A tryptophan on a strand of the target lies between a patch of helices and a run of strand residues that includes several tyrosines. Together they form the binding site on a WD_0033/WD_0034 family tandem repeat-containing protein from Wolbachia.

The target sequence, possibly a single domain: MLNDNNLTQAQRNLHFKLKKVISNGGGISNILKVASENDLLKVLTIGYTTRFPRGGERTLTLLSLAIFKCNDECVNSILIHSQNNGTLQEIINTENIINYQDGLMYTLTSLGFAINHNKPRYINDILTKAQDSGILQDILAARNIVQYFNTSILWSML

The starting minibinder: DDEEKAKRVFKELAKALDEAKAEIEKVLSKSKTASIKEIVDILLESFQKMRRLLKPITRDRDDD

Predicted starting complex, target first:
């Protein structure tokens, strides 16, 4: 389920197409080349909610879905495209939410998501692109949240 | 009682995260071009520590 009610049908179709290809391990570079830049920015900065079988839910951006699926080509394609269009900070810093049934909740950037899921290659790729783009401190300073019922912590790498 | 346990765990977690932040700040202050490898190593070590601290209040979970 998409977490934004203001998407056009073209944006919904683009998101569905990208999500399906990423989940199946396919490449998206041809889709990124032909899609509208405005539609891509919108689609790359929204989350899609899926439910755990035993309760709870996860809301992921397409970048974090690619990280979760270990789809190297798609992770690299999204990072390169976002770098080339000057949207890297906005796309990486869009929140991902993991809400477990037992009351544990994470709110994470895509960097926080890669760290939380022990993906050293993608942590490296994100930080390298951020440094090359002059936004390393902005990516490290972005806030993440770990919450258990009424107890929470804001954390950032910087 | 679970709430009190969670508060103690989160207090230790905050301390561990502040320590990792200080290490990253030190790496950044060494040069204009940061060692990405050192930052990755710090982040992964801090995640492992965070996982150990959260284990007593969470169930065994598999996000995969």

The binder has two helices and 64 residues, so higher numbers belong to the target, and lower ones to the binder unless stated otherwise. Every structure and outcome here is computed, a plausible guess rather than a measurement. Each candidate is built on the current lead, initially the starting design, and compared with it.

## Candidate 1

Problem: What follows from valine in place of Ala14 on helix 1, leucine in place of Val40 and tyrosine in place of Leu44 on helix 2, and glutamate in place of Asp63 in the tail?

Solution: The candidate ranks worse. Leu44 rested against Pro120 and Ile123, whereas tyrosine only grazes Asn118. That lost hydrophobic fit may outweigh the contact Leu40 adds with Pro120, though neither swap is tested alone. Val14 keeps Ile153, and Glu63 stays peripheral.

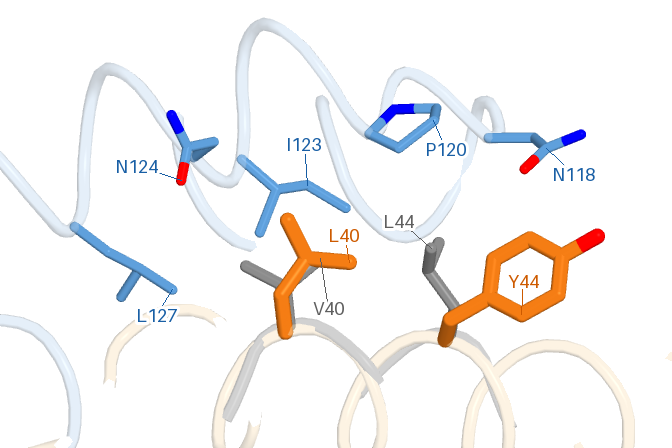
Leucine in place of Val40 and tyrosine in place of Leu44 near Pro120 and Ile123, with old side chains gray, new ones orange and target residues blue. Dashes in these pictures mark polar contacts in a single prediction; the discussion ignores those that don't recur across predictions.

## Candidate 2

Problem: How does the binder fare with valine in place of Leu17, serine in place of Lys21, and methionine in place of both Ile36 and Val40?

Solution: It is predicted to bind worse. On helix 1, Val17 still meets Trp155, but the short serine loses lysine's hydrogen bond to the Leu158 backbone. On helix 2, the methionines trade Asn124 for Leu136 and Pro120. The bond from the Ala34 backbone to Gln131 also goes, so lost polar anchors may contribute.

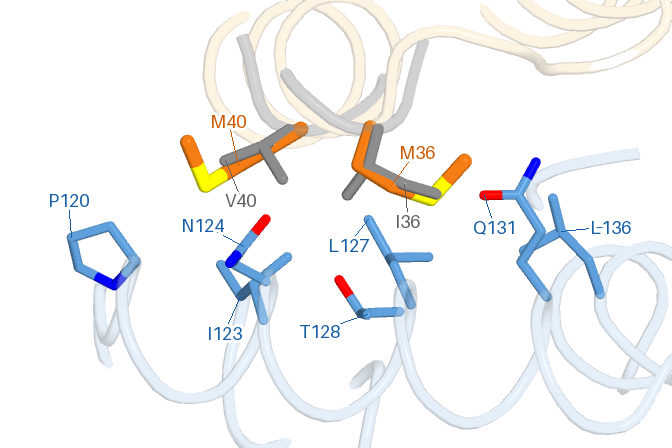
Methionine in place of Ile36 and Val40, near Ile123, Asn124, Leu127 and Gln131.

## Candidate 3

Problem: Take methionine in place of Ala6, isoleucine in place of Ala34, valine in place of Leu43 and proline in place of Arg61. What happens?

Solution: The design ranks far worse. In the tail, Pro61 loses Leu104 and most of its hold on Tyr100, but the other swaps keep or extend their contacts. The contacts hardly explain so large a drop. Valine, which suits helices less well than leucine, might unsettle helix 2.

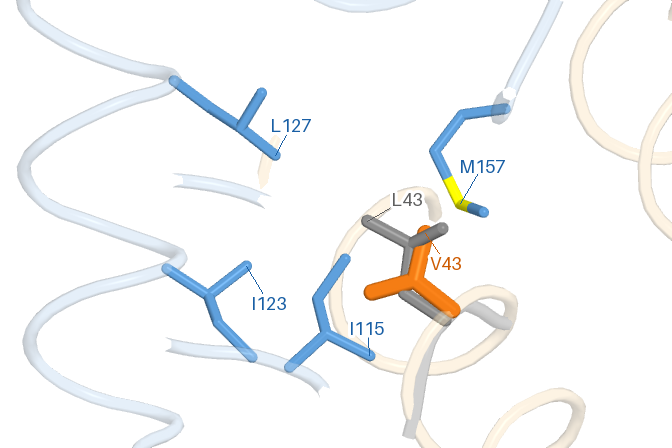
Valine in place of Leu43, among Ile115, Ile123 and Met157.

## Candidate 4

Problem: Does proline in place of Arg59, in the tail, matter?

Solution: Predicted binding is about the same, and the swap is not kept. Arginine only brushed Asp102 and proline has no lasting contact, so there was apparently little to lose.

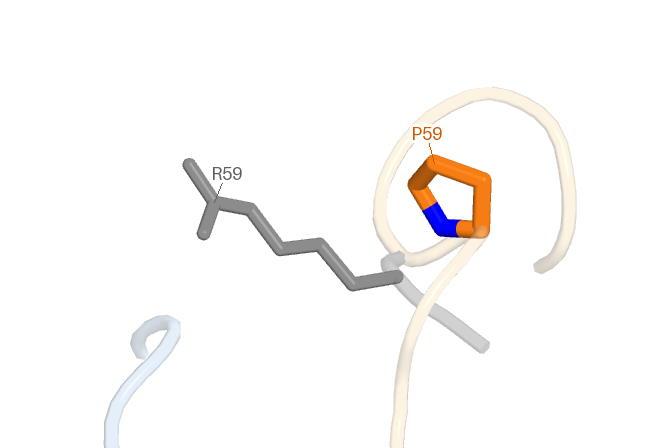
Proline in place of Arg59, with no target residue close enough to draw.

## Candidate 5

Problem: What about phenylalanine in place of Leu13, on helix 1?

Solution: It ranks about level, and the current lead stays. Leucine scarcely reached Ile153, while the larger ring lies against both Ile153 and Trp155. Elsewhere, Asp2 and Glu3 gain Phe149 and Asp62 pairs with the target's Arg54, but Ala6 loses Tyr148. Added contact need not improve a design.

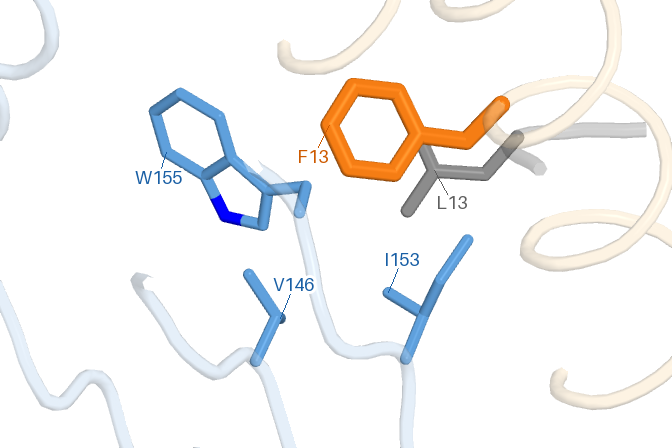
Phenylalanine in place of Leu13, beside Ile153 and Trp155.

## Candidate 6

Problem: What comes of phenylalanine in place of Glu3, leucine in place of Ala34, proline in place of Val40 and alanine in place of Leu54?

Solution: By the model, this candidate is far less likely to bind. It cannot be placed reliably on the target, so its contacts are unknown. Proline is a reasonable suspect: lacking a backbone amide hydrogen, it could disrupt helix 2 where Val40 met Ile123 and Asn124.

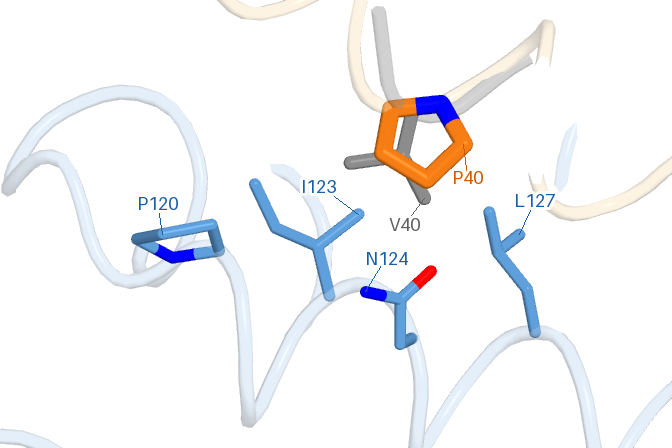
Proline in place of Val40, with Pro120, Ile123 and Asn124.

## Candidate 7

Problem: Consider valine in place of both Phe47 and Ile57, asparagine in place of Leu54 and alanine in place of Asp63. Which way does the prediction go?

Solution: These swaps are predicted to weaken binding. On helix 2, Val47 keeps Ile115 but loses Asn116. In the tail, Val57 lets go of Tyr148, and the faint contacts at 54 and 63 vanish. The smaller side chains probably leave too much surface uncovered.

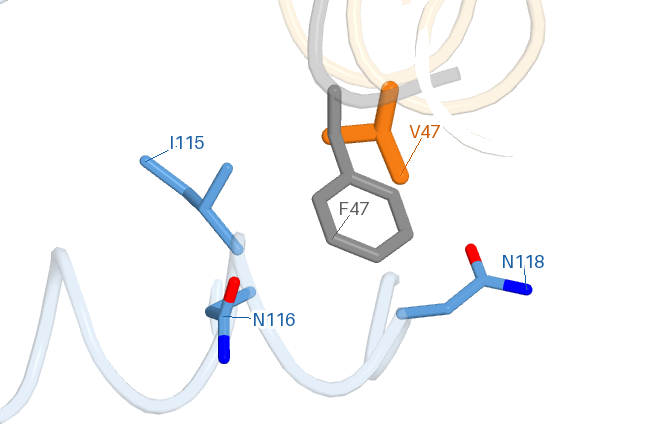
Valine in place of Phe47, near Ile115 and Asn116.

## Candidate 8

Problem: Where does a design land with tyrosine in place of both Leu13 and Leu28, glutamine in place of Ala34 and threonine in place of Val40?

Solution: It ranks far worse, although both tyrosines widen their contacts. In the loop between the helices, Gln34 loses the backbone bond to Gln131, while Thr40 loses Asn124 and Phe10 loses Ser152. These losses may matter, as may setting a bulky, more polar Tyr28 among Leu136, Leu140 and Leu158.

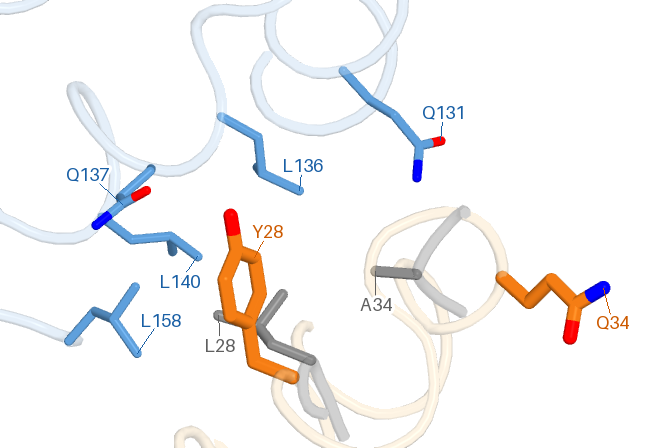
Tyrosine in place of Leu28 and glutamine in place of Ala34, near Gln131, Leu136 and Leu140.

## Candidate 9

Problem: What is the effect of histidine in place of Leu13, methionine in place of Leu17, tryptophan in place of Phe47 and phenylalanine in place of Ile57?

Solution: Binding is predicted to be worse, which the contacts do not explain. Trp47 adds Tyr106, Trp155 and a hydrogen bond to Asn116. His13 and Met17 both meet Trp155, and Phe57 retains Tyr148.

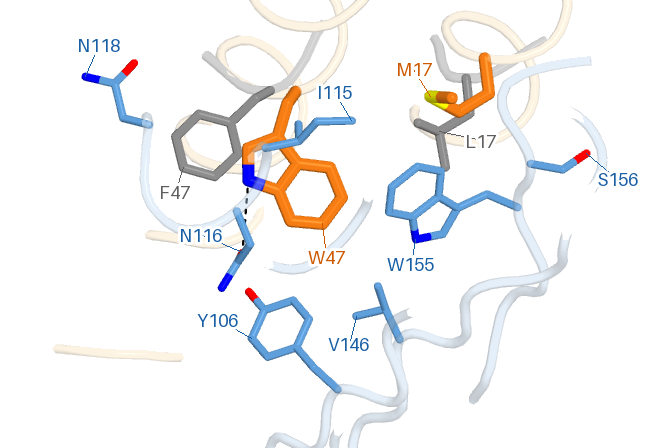
Tryptophan in place of Phe47 and methionine in place of Leu17, around Tyr106, Asn116 and Trp155.

## Candidate 10

Problem: Suppose the binder has glutamine in place of Ala6, methionine in place of Phe10, leucine in place of Ile39 and glutamate in place of Ile57. What changes?

Solution: The ranking barely moves, and nothing is carried forward. Met10 loses Val146 and Gln147, Leu39 loses Leu140, and Glu57 leaves Tyr148. However, Gln6 adds Phe149, and Val9 and Leu54 now reach Tyr148, which may compensate.

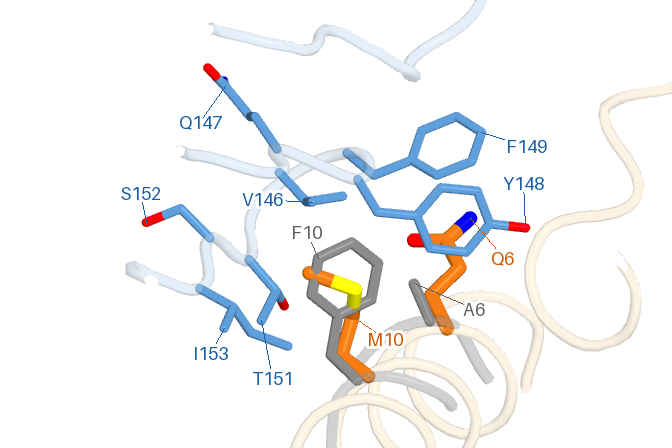
Methionine in place of Phe10 and glutamine in place of Ala6, along Tyr148, Phe149 and Ile153.

## Candidate 11

Problem: How about glutamine in place of Glu3, tyrosine in place of Phe10, serine in place of Ala34 and phenylalanine in place of Leu54?

Solution: The set is predicted to weaken binding greatly. Tyr10 hydrogen-bonds to the backbone of Tyr148 and Thr151 but gives up Val146, Gln147 and Ser152. Ser34 loses the bond to Gln131, and Gln3 sits free. The new bonds, and Phe54 settling against Leu104 and Val146, seemingly cannot repay those losses.

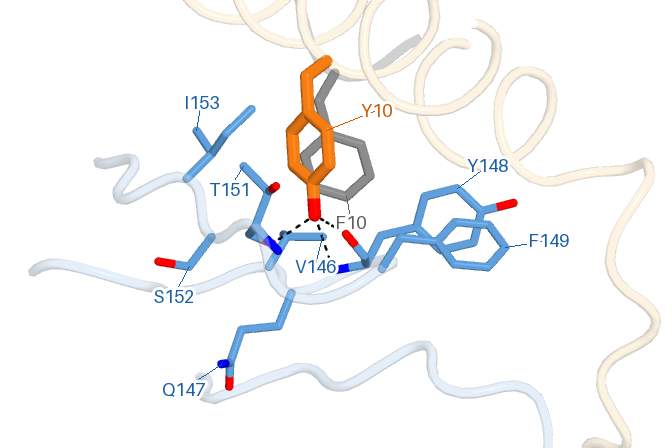
Tyrosine in place of Phe10, beside Val146, Tyr148 and Thr151.

## Candidate 12

Problem: What results from tyrosine in place of Ala14, methionine in place of Ile36, and leucine in place of both Ile24 and Phe47?

Solution: The model finds binding far less likely. Tyr14 keeps Ile153 and both leucines gain neighbours, but Met36 loses Asn124, and the bond from Ala34 to Gln131 disappears. Both losses also accompany Met36 in candidate 2, suggesting that branched isoleucine seats this end of helix 2 better.

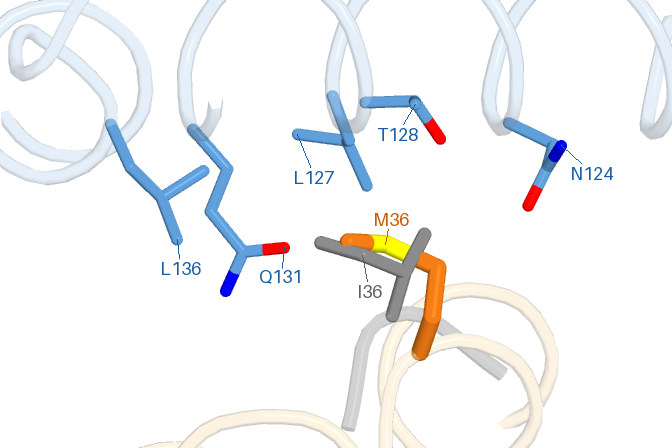
Methionine in place of Ile36, near Asn124, Leu127 and Gln131.

## Candidate 13

Problem: What does arginine in place of Ala14 do on helix 1?

Solution: It leaves predicted binding essentially unchanged and is not kept. Arginine retains Ile153 and adds a hydrogen bond to the Leu154 backbone, perhaps worth only as much as the bonds to water it replaces.

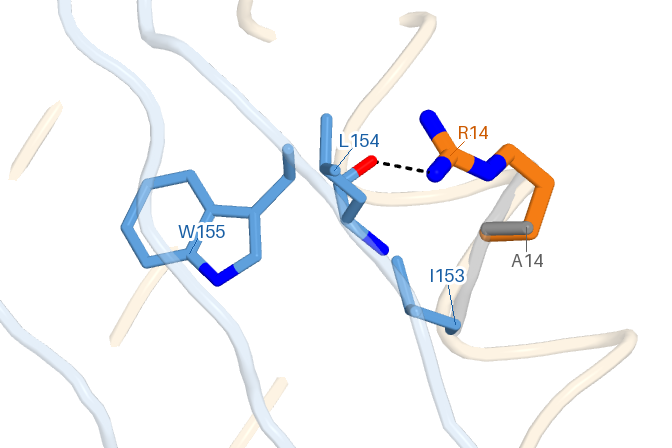
Arginine in place of Ala14, beside Ile153 and Leu154.

## Candidate 14

Problem: Does lysine in place of Arg61, in the tail, shift the prediction?

Solution: The two rank about equally, so arginine stays. Lysine keeps Tyr100 and exchanges contact with Leu104 for a salt bridge to Asp102, apparently an even trade.

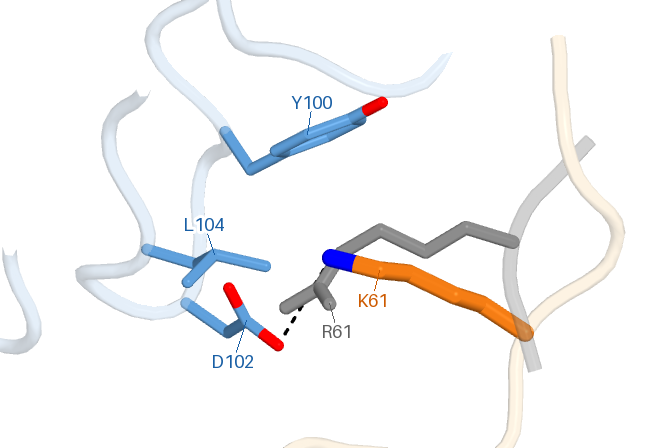
Lysine in place of Arg61, near Tyr100, Asp102 and Leu104.

## Candidate 15

Problem: And alanine in place of Arg61?

Solution: This is predicted to bind about as well as the current lead, which stands. Alanine still meets Tyr100 but not Leu104. Neither length nor charge seems necessary here, so losing the arginine side chain is unlikely to explain candidate 3.

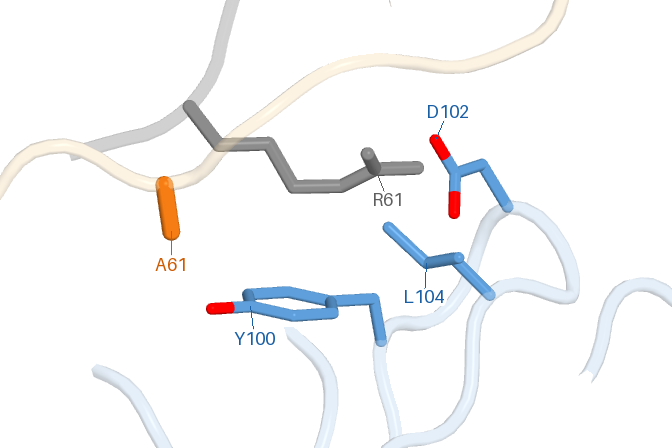
Alanine in place of Arg61, near Tyr100, Asp102 and Leu104.

## Candidate 16

Problem: What happens with arginine in place of Met50, on helix 2?

Solution: The swap is predicted to strengthen binding, and this candidate becomes the current lead. Methionine only skimmed Asn116 and Val146, whereas arginine hydrogen-bonds to Asn116. A long hydrogen-bond donor plausibly suits that polar amide better. Some benefit may be indirect, since Lys21 gains Met157 and Asp62 forms a salt bridge with the target's Arg54.

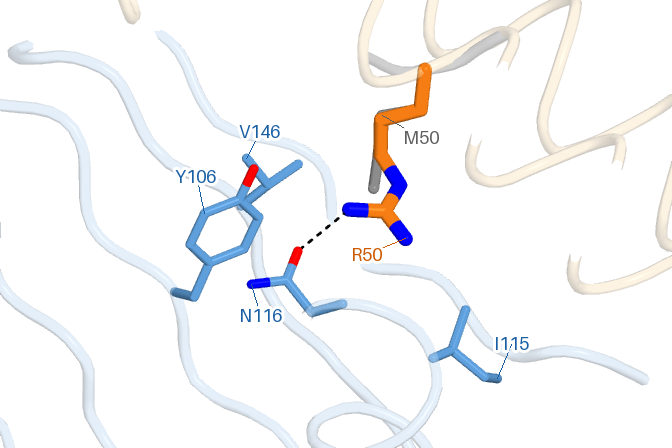
Arginine in place of Met50, near Tyr106, Asn116 and Val146.

## Candidate 17

Problem: With Arg50 retained, what follows from valine in place of Ala6, methionine in place of Ala20, arginine in place of Phe47 and alanine in place of Asp63?

Solution: The candidate ranks better, and all four swaps are kept. On helix 1, Val6 adds Thr151 to Tyr148, Met20 reaches Trp155 and Met157 where alanine had no stable partner, and Leu17 gains Ile153. Arg47 preserves the ring's contacts with Ile115, Asn116 and Asn118 while hydrogen-bonding to the backbone of Ile115 and Asn116. Ala63 sheds only faint contacts. Both hydrophobic filling and polar bonding may help, but no swap is isolated.

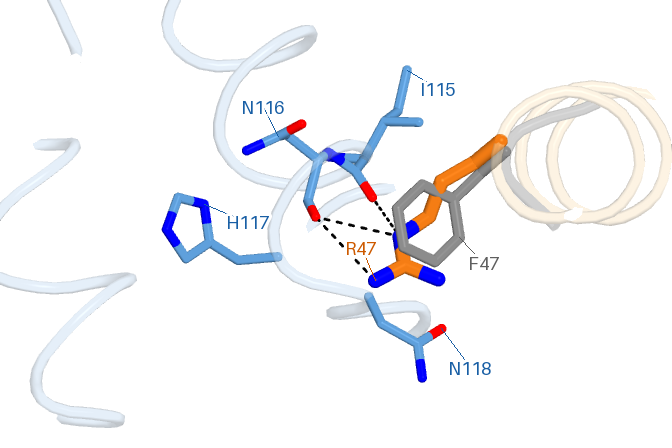
Arginine in place of Phe47, beside Ile115, Asn116 and Asn118.

## What the target wants

The best design overall is candidate 17: DDEEKVKRVFKELAKALDEMKAEIEKVLSKSKTASIKEIVDILLESRQKRRRLLKPITRDRDAD

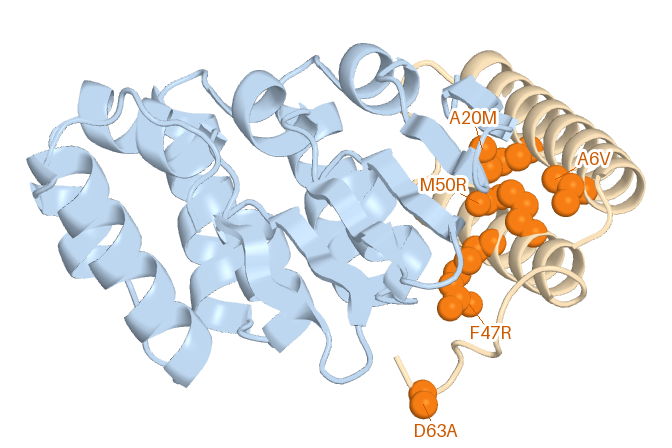
The final complex, with the target pale blue, the binder pale orange and side chains that differ from the start as orange spheres.

Along helix 1, the predictions favor nonpolar side chains: Val6 and Phe10 against Tyr148 and its neighbours, Leu17 and Met20 against Trp155, and Ile24 and Leu28 against Met157 and Leu158. The long Lys21 bonds to the Leu158 backbone.

On helix 2, they favor aliphatic Ile36, Ile39, Val40, Leu43 and Leu44 over the target's helices, followed by arginines near Asn116. Arg50 is the only swap shown to help alone, although its hydrogen bond is not among the final design's main contacts, where Arg47 engages Asn116. In the tail, Ile57 covers Tyr148, while positions 59 and 61 tolerate the single swaps tried.

The predictions disfavor designs that lose the bond from the backbone at 34 to Gln131, or that carry proline in helix 2, methionine at 36, or tyrosine at 10, 28 or 44. These cautions come from combined swaps, so each remains an inference.